The target, a tetratricopeptide repeat group 5 domain-containing protein from Kytococcus (possibly a single domain of it): MEDEISAGWAGVDQADPTATIEYFRAWRDRDPGSGVLTFELASAYDWAGREQEAIPLYEQAIRSGLAADRDRQARIQLGSSLRNVGHPAEAAEVLRGAVADYPDSGAAVCFLALALAELGEGREATGRLITLVTERQVDDDVADYRRPLSAYAQELWAEGG

The starting minibinder, 63 residues long: MTPAEKVKNAYQFYWWSGWSGSAAKAVVYAVKQSGLTVEEAKAHLSEDFEPDEEILELLEEAS

Predicted complex (target, then binder):
């Protein structure tokens, strides 16, 4: 199964993101109870910019009981999607849970801070980010989200500025 | 697509996505299926990108 998942992402076509959605939908149709395939299908919708459709699939995958690595990713990506569709309070709730369960995830802290900023909770957001920086967690997943986090940070500075 | 183009496509997805280890695994998968050696794949990737140390290390471990 992992090879088939890797094949789907290796074959991604930026000009036709629907093909990736259909690839993972076809695999999920063969095993509709699979949390892993539900997560990958959610990610395909997310990649295509269809976050509203990804959200219920992320929630379903999380409810199914994902292994820790995918569970962490699903919660971060669910929170990011919720924030992007205008639900920052729900995003913060999901991401607080992710931070609590995955305290070594710097990415979860970063995405939580983005949601908190939209809620006007800048003091908490700032405190959490300063703590992340000063604790010097070397081996975390921030690098896995470097491009989107950098883009979101630039958007904040442009709006503030 | 040629084998080198498939490897570059997978790497571009990894670089732009930044979402999961699945994207890194997709790069490893694409190199394995390409018939390229790890050195050939690195050379092709370096034509268009500055491959990060993590992906280069994963490619070596998978070889």
């Amino acid at each position: 199964m992992e090879d088939e998942i890797s094949a789907g992402w290796a074959g991604v076509d930026q000009a036709d993101p629907t093909a990736t959605i259909e690839y993972f939908r076809a695999w999920r149709d063969r095993d509709p109870g699979s949390g892993v395939l539900t997560f990958e299908l959610a990610s395909a919708y997310d990649w295509a910019g269809r976050e509203q459709e990804a959200i219920p699939l992320y929630e379903q995958a999380i409810r199914s009981g994902l292994a820790a690595d995918r569970d962490r990713q699903a919660r971060i990506q669910l929170g990011s999607s919720l924030r992007n569709v205008g639900h920052p309070a729900e995003a913060a709730e999901v991401l607080r849970g992710a931070v609590a369960d995955y305290p070594d995830s710097g990415a979860a802290v970063c995405f939580l801070a983005l949601a908190l900023a939209e809620l006007g909770e800048g003091r908490e957001a700032t405190g959490r980010l300063i703590t992340l920086v000063t604790e010097r967690q070397v081996d975390d997943d921030v690098a896995d989200y470097r491009r989107p986090l950098s883009a979101y940070a630039q958007e904040l500075w442009a709006e503030g500025g | 697509m040629t084998p080198a183009e498939k490897v570059k496509n997978a790497y571009q997805f990894y670089w732009w996505s930044g979402w999961s280890g699945s994207a890194a695994k997709a790069v490893v998968y694409a190199v394995k299926q390409s018939g390229l050696t790890v050195e050939e794949a690195k050379a092709h990737l370096s034509e268009d990108f500055e491959p990060d140390e993590e992906i280069l290390e994963l490619l070596e471990e998978a070889s």

The site centered on the target's first helix and the loop after it, where Trp9, Ala10 and Val12 offered a nonpolar surface together with Trp47 from another helix. Polar target residues, including Glu2, Gln14, Arg70, Gln73 and Gln77, also lined it. All structures and outcomes described here were computed, and none was measured. The starting binder could not be placed on the target with confidence.

## Step 1: F13V and Y29L

F13V and Y29L together ranked higher than the start and gave the new parent sequence. The binder now had a defined pose, with Val13 in its first helix against target Trp9, Val12 and Trp47, and Leu29 in its second helix on target Ala7 and Ala10. Both matched nonpolar side chains to a nonpolar surface, but this step alone could not separate their effects.

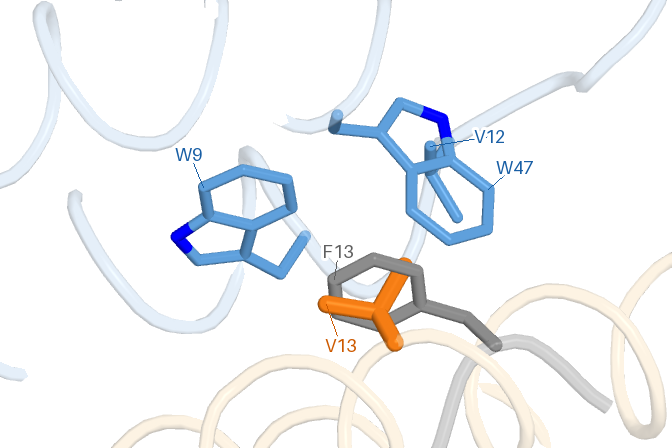
F13V beside target Trp9, Val12 and Trp47, with the old side chain gray, the new one orange and target residues blue. Throughout, dashed lines are the polar contacts of just the one model drawn; a bond that most other predictions lack is treated as absent in the text.

## Step 2: A10R and Q12E

A10R with Q12E ranked far lower, leaving no reliable pose. Binder Ala10 had grazed target Trp9, Ala10 and Val12, while binder Gln12 had hydrogen-bonded to target Gln14 and leaned on Trp47. Either new charge may have been poorly accommodated near those nonpolar groups.

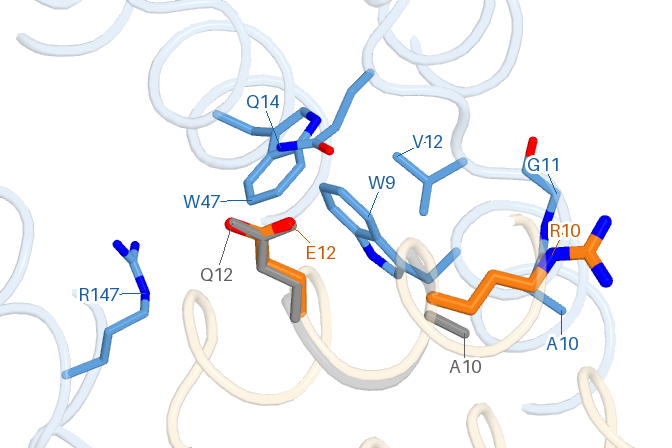
A10R and Q12E laid onto the earlier pose, near target Trp9, Val12, Gln14 and Trp47.

## Step 3: A10E and W19R

The pair A10E and W19R was computed to be strongly unfavorable. The binder's placement again became uncertain. Glutamate put a charge by the nonpolar patch, and arginine replaced a loop tryptophan that had rested on target Asp144; either could have been responsible.

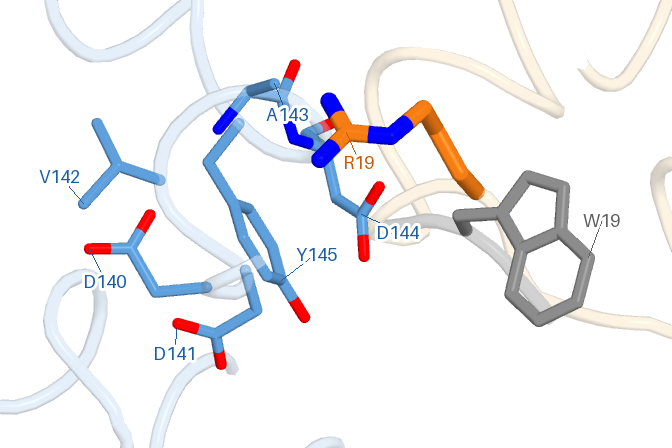
W19R laid onto the earlier pose, beside target Asp140 through Tyr145.

## Step 4: A10S and Q33M

With A10S and Q33M, the design ranked much lower. No dependable pose remained, although binder Ala10 and Gln33 had only brushed the target, the latter at its Ala10. Burying a serine hydroxyl may have been costly, but such light contacts did not readily explain so large a loss.

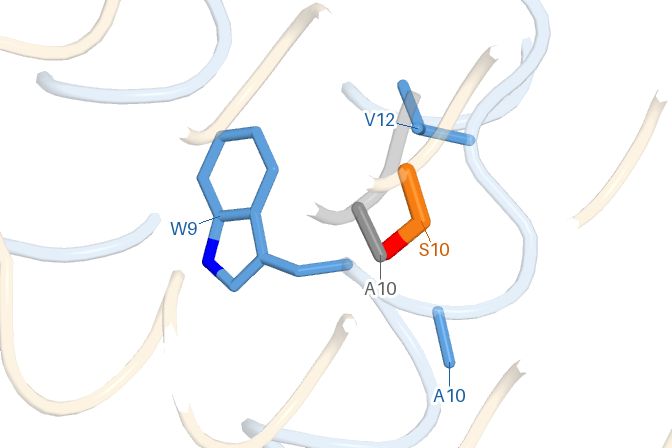
A10S beside target Trp9, Ala10 and Val12.

## Step 5: V13L and L29E

V13L plus L29E ranked far below the parent sequence. Both nonpolar contacts from step 1 were altered, and the pose became uncertain. Glutamate facing target Ala7 and Ala10 seemed the likelier cause, since methyl groups cannot compensate a charge for lost water, but it was not tested alone.

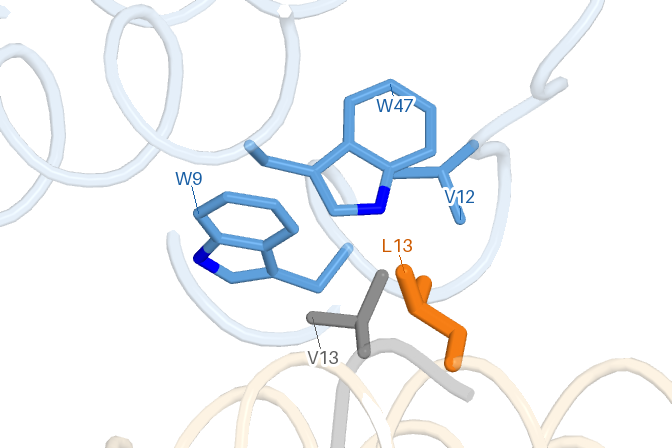
V13L beside target Trp9, Val12 and Trp47.

## Step 6: V13F

V13F ranked higher and was carried forward. The restored phenylalanine lay against target Trp9 and Trp47, and its ring probably suited them better than valine had, even though binder residues 1 and 13 both lost touch with target Val12. The parent sequence now differed from the start only by Y29L, which showed that edit to be favorable by itself.

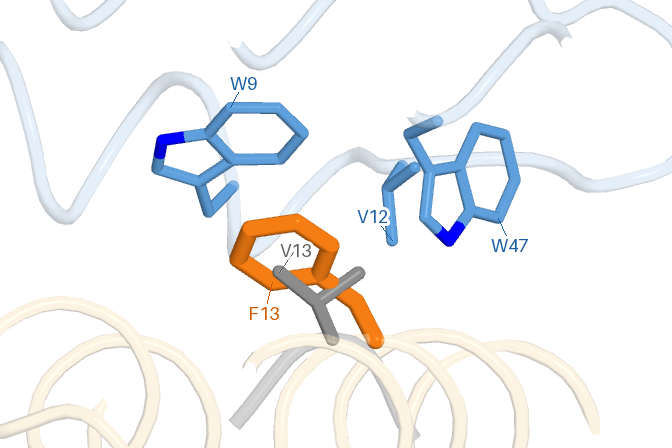
V13F among target Trp9, Val12 and Trp47.

## Step 7: W19K

W19K was computed to be strongly favorable and joined the parent sequence. Binder Trp19 had most recently lain on target Arg147, whereas the lysine had no lasting partner. Elsewhere, binder Trp16 gained contact with target Gln77, and binder Ser17 made a backbone hydrogen bond to target Gln73. The benefit was plausibly indirect, with loss of the bulky loop residue letting the end of the first helix settle.

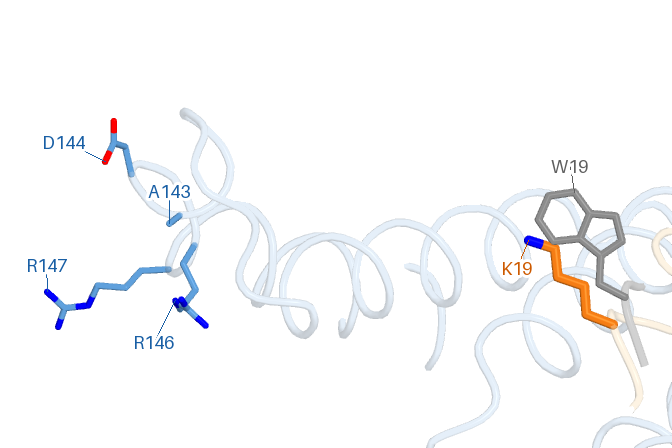
W19K near target Ala143, Asp144, Arg146 and Arg147.

## Step 8: M1L

M1L ranked far lower. In the current parent sequence, binder Met1 reached target Val12 and Asp13, but the branched, shorter leucine reached only Asp13. The hydrogen bond from binder Lys6 to the backbone of target Ala10 also disappeared, and a new salt bridge from binder Glu50 to target Arg146 evidently did not compensate.

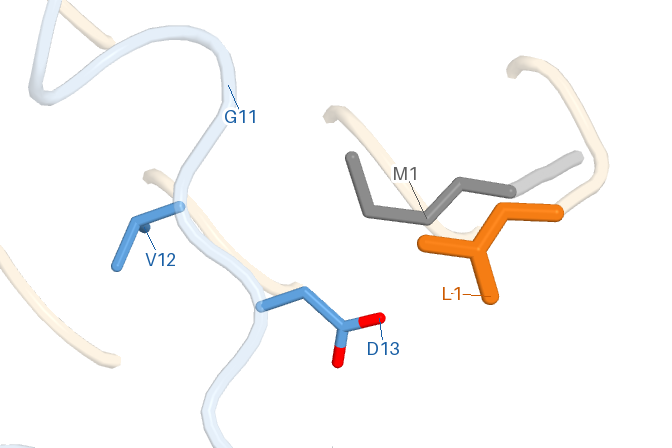
M1L beside target Gly11, Val12 and Asp13.

## Step 9: W16Y and S20E

Combining W16Y with S20E was computed to be highly unfavorable. Binder Trp16 had spanned target Ser43, Asp46, Trp47 and Gln77; tyrosine kept only Trp47. Binder Ser20 had skimmed target Gln73, and its replacement formed a salt bridge with target Arg72 but approached the like charge of Asp69.

Binder Lys19 gained contacts with target Phe39 and Glu40, as did binder Phe13 with target Val12. Meanwhile, hydrogen bonds vanished from binder Ser17 to target Gln73 and from binder Ser22 to target Glu2 and Arg70, suggesting that the binder had shifted.

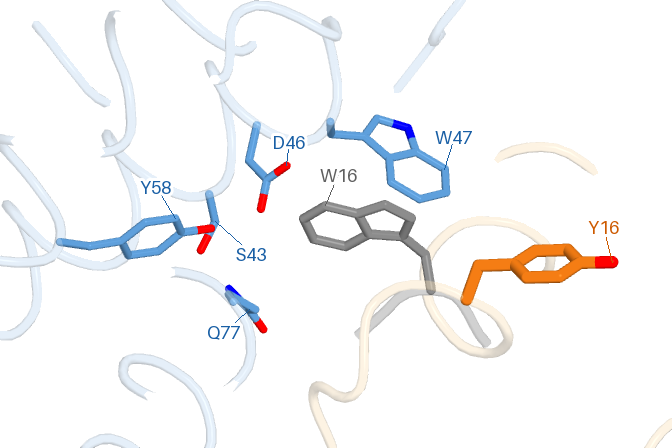
W16Y among target Ser43, Asp46, Trp47, Tyr58 and Gln77.

## Step 10: A10I

A10I ranked lower. Isoleucine pressed on target Trp9 and Val12, which alanine had hardly reached, yet binder Lys6 lost its hydrogen bond to the target backbone. The extra bulk may have propped the helix away from the surface.

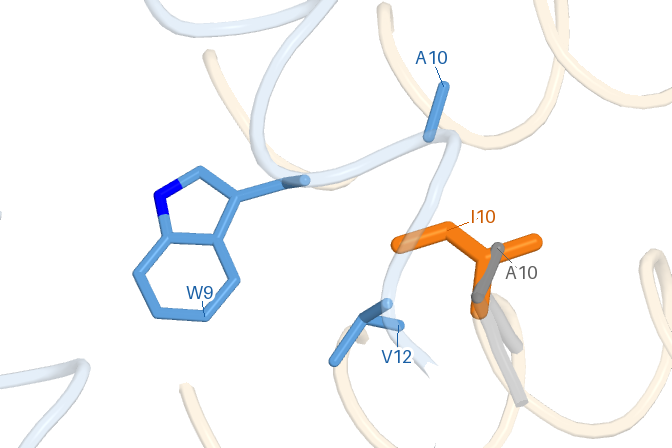
A10I next to target Trp9, Ala10 and Val12.

## Step 11: N9L

The N9L variant ranked much lower. Binder Asn9 had rested on target Val12, and leucine extended that contact to Asp13 and Gln14. As in step 8, binder Glu50 paired with target Arg146 while binder Lys6 lost its hydrogen bond. Leucine may have suited this partly polar loop poorly.

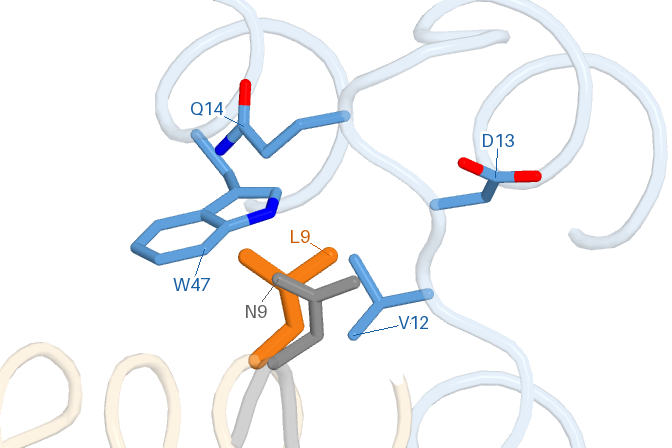
N9L near target Val12, Asp13, Gln14 and Trp47.

## Step 12: W16Y

On its own, W16Y ranked far lower. Tyrosine kept target Trp47 but exchanged Ser43, Asp46 and Gln77 for Arg147 and Pro148, and binder Ser17 lost its bond to target Gln73. This edit was thus sufficient for a large loss without S20E, probably because a single ring could not fill the space that tryptophan's two had occupied.

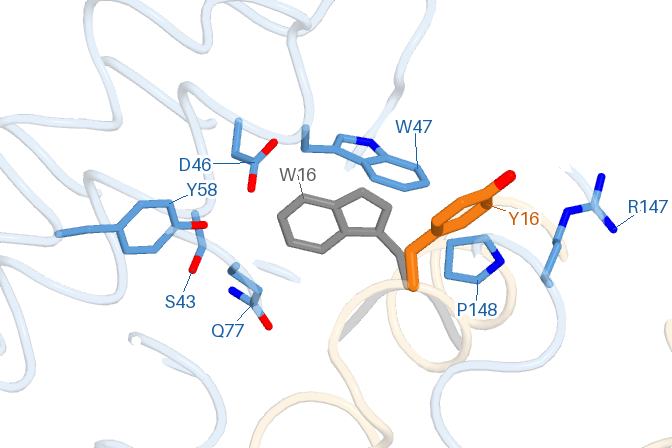
W16Y with target Ser43, Asp46, Trp47, Gln77, Arg147 and Pro148.

## Step 13: K6V and Q12N

K6V and Q12N were jointly computed to be very unfavorable. Valine, with no side-chain donor, could not replace lysine's hydrogen bond and merely grazed target Ala10. Binder Asn12 bonded to target Arg147 instead of lying on Trp47 as glutamine had. Both shorter side chains gave up a contact, so the cause remained unresolved.

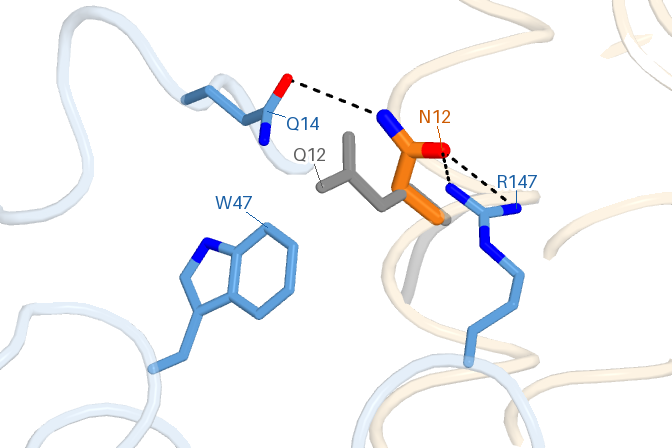
Q12N near target Gln14, Trp47 and Arg147.

## Step 14: N9R

N9R ranked far below the parent sequence. Where asparagine had sat against target Val12, arginine only skimmed Val12, Gln14 and Ala15. Binder Lys6 lost its hydrogen bond, and binder Gln12 left target Trp47. Like leucine, the larger residue seemed to disturb its neighbors' fit.

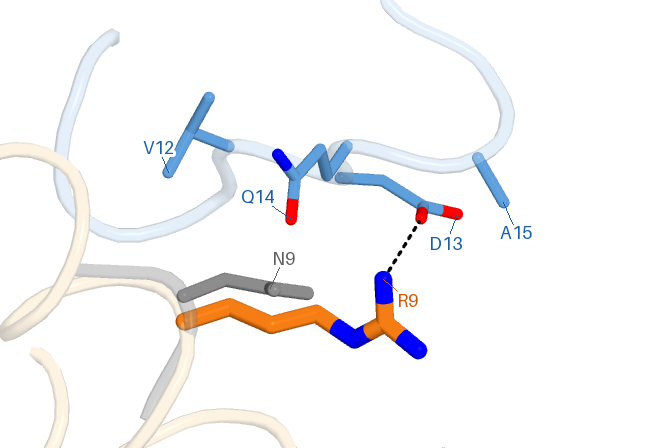
N9R beside target Val12, Asp13, Gln14 and Ala15.

## Step 15: A10W

A10W was computed to be strongly unfavorable, and the binder could no longer be placed reliably. Tryptophan was probably far too large for the space alanine had occupied by target Trp9, Ala10 and Val12.

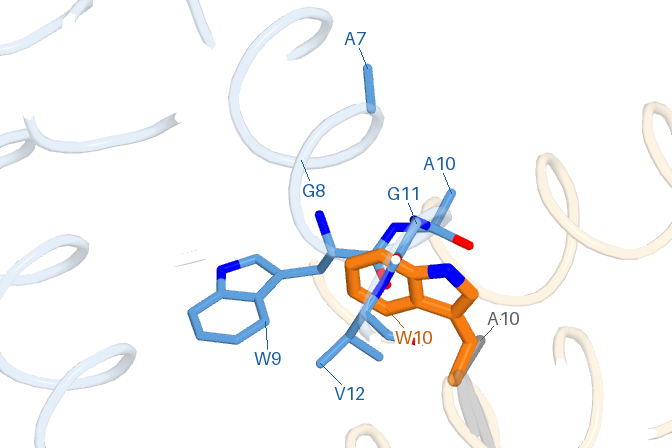
A10W laid onto the earlier pose, beside target Ala7 through Val12.

## Step 16: Q12G and F13Y

Q12G with F13Y ranked about the same, and the parent sequence was retained. Binder Tyr13 kept phenylalanine's contacts with target Trp9 and Trp47, while glycine gave up most of glutamine's contact with Trp47. Both edits may have been tolerated, or their effects may have canceled.

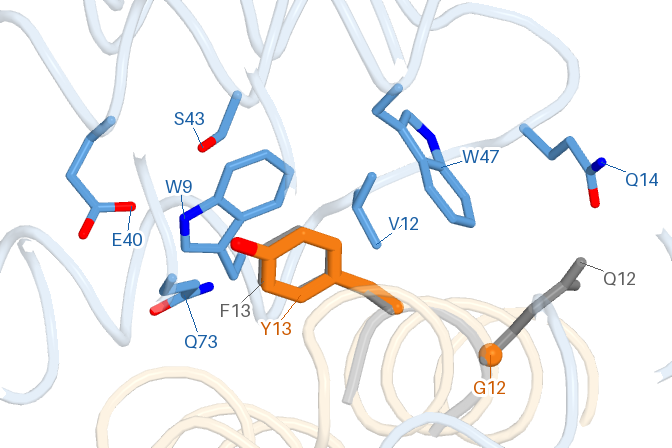
Q12G and F13Y near target Trp9, Val12, Gln14 and Trp47.

## Step 17: A10D

A10D ranked far lower, with no trustworthy pose. Aspartate would have brought a charge to target Trp9, Ala10 and Val12 where alanine had offered a methyl group. Along with the other replacements here, this suggested a tight, nonpolar space.

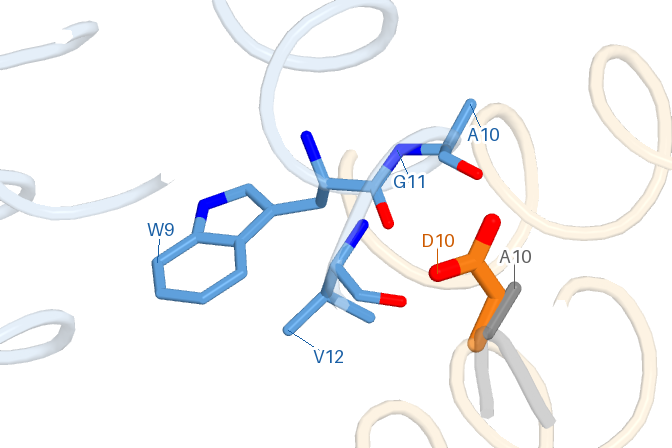
A10D laid onto the earlier pose, beside target Trp9 through Val12.

## The final design

The best design was the parent sequence from step 7: MTPAEKVKNAYQFYWWSGKSGSAAKAVVLAVKQSGLTVEEAKAHLSEDFEPDEEILELLEEAS

It carried Y29L and W19K, ranked far higher than the start and had a confidently predicted interface.

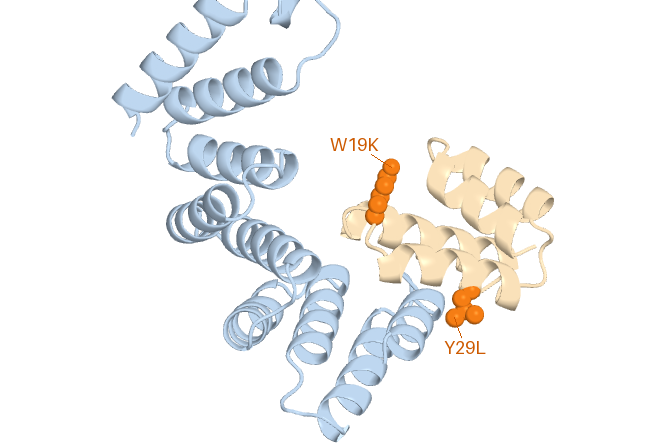
The final complex, with the target pale blue, the binder pale orange and the side chains changed by W19K and Y29L as orange spheres.

## What the target wanted

On the binder's first helix, the predictions favored an aromatic ring at position 13 against target Trp9 and Trp47, and tryptophan at 16 across target Ser43, Asp46, Trp47 and Gln77. On its second helix, Ala26, Leu29 and Ala30 covered the area around target Ala10, with leucine preferred to tyrosine at 29. Around this core, the favored design kept binder Met1 and Asn9 on target Val12, along with hydrogen bonds from binder Lys6, Ser17 and Ser22. Lysine outranked tryptophan at binder position 19, and binder Gln12 appeared possibly dispensable.

The predictions disfavored bulk or charge in place of binder Ala10, tyrosine at 16, leucine at 1, and leucine or arginine at 9. Every variant that gave up the bond from binder Lys6 to the target backbone ranked lower, even when it gained other contacts.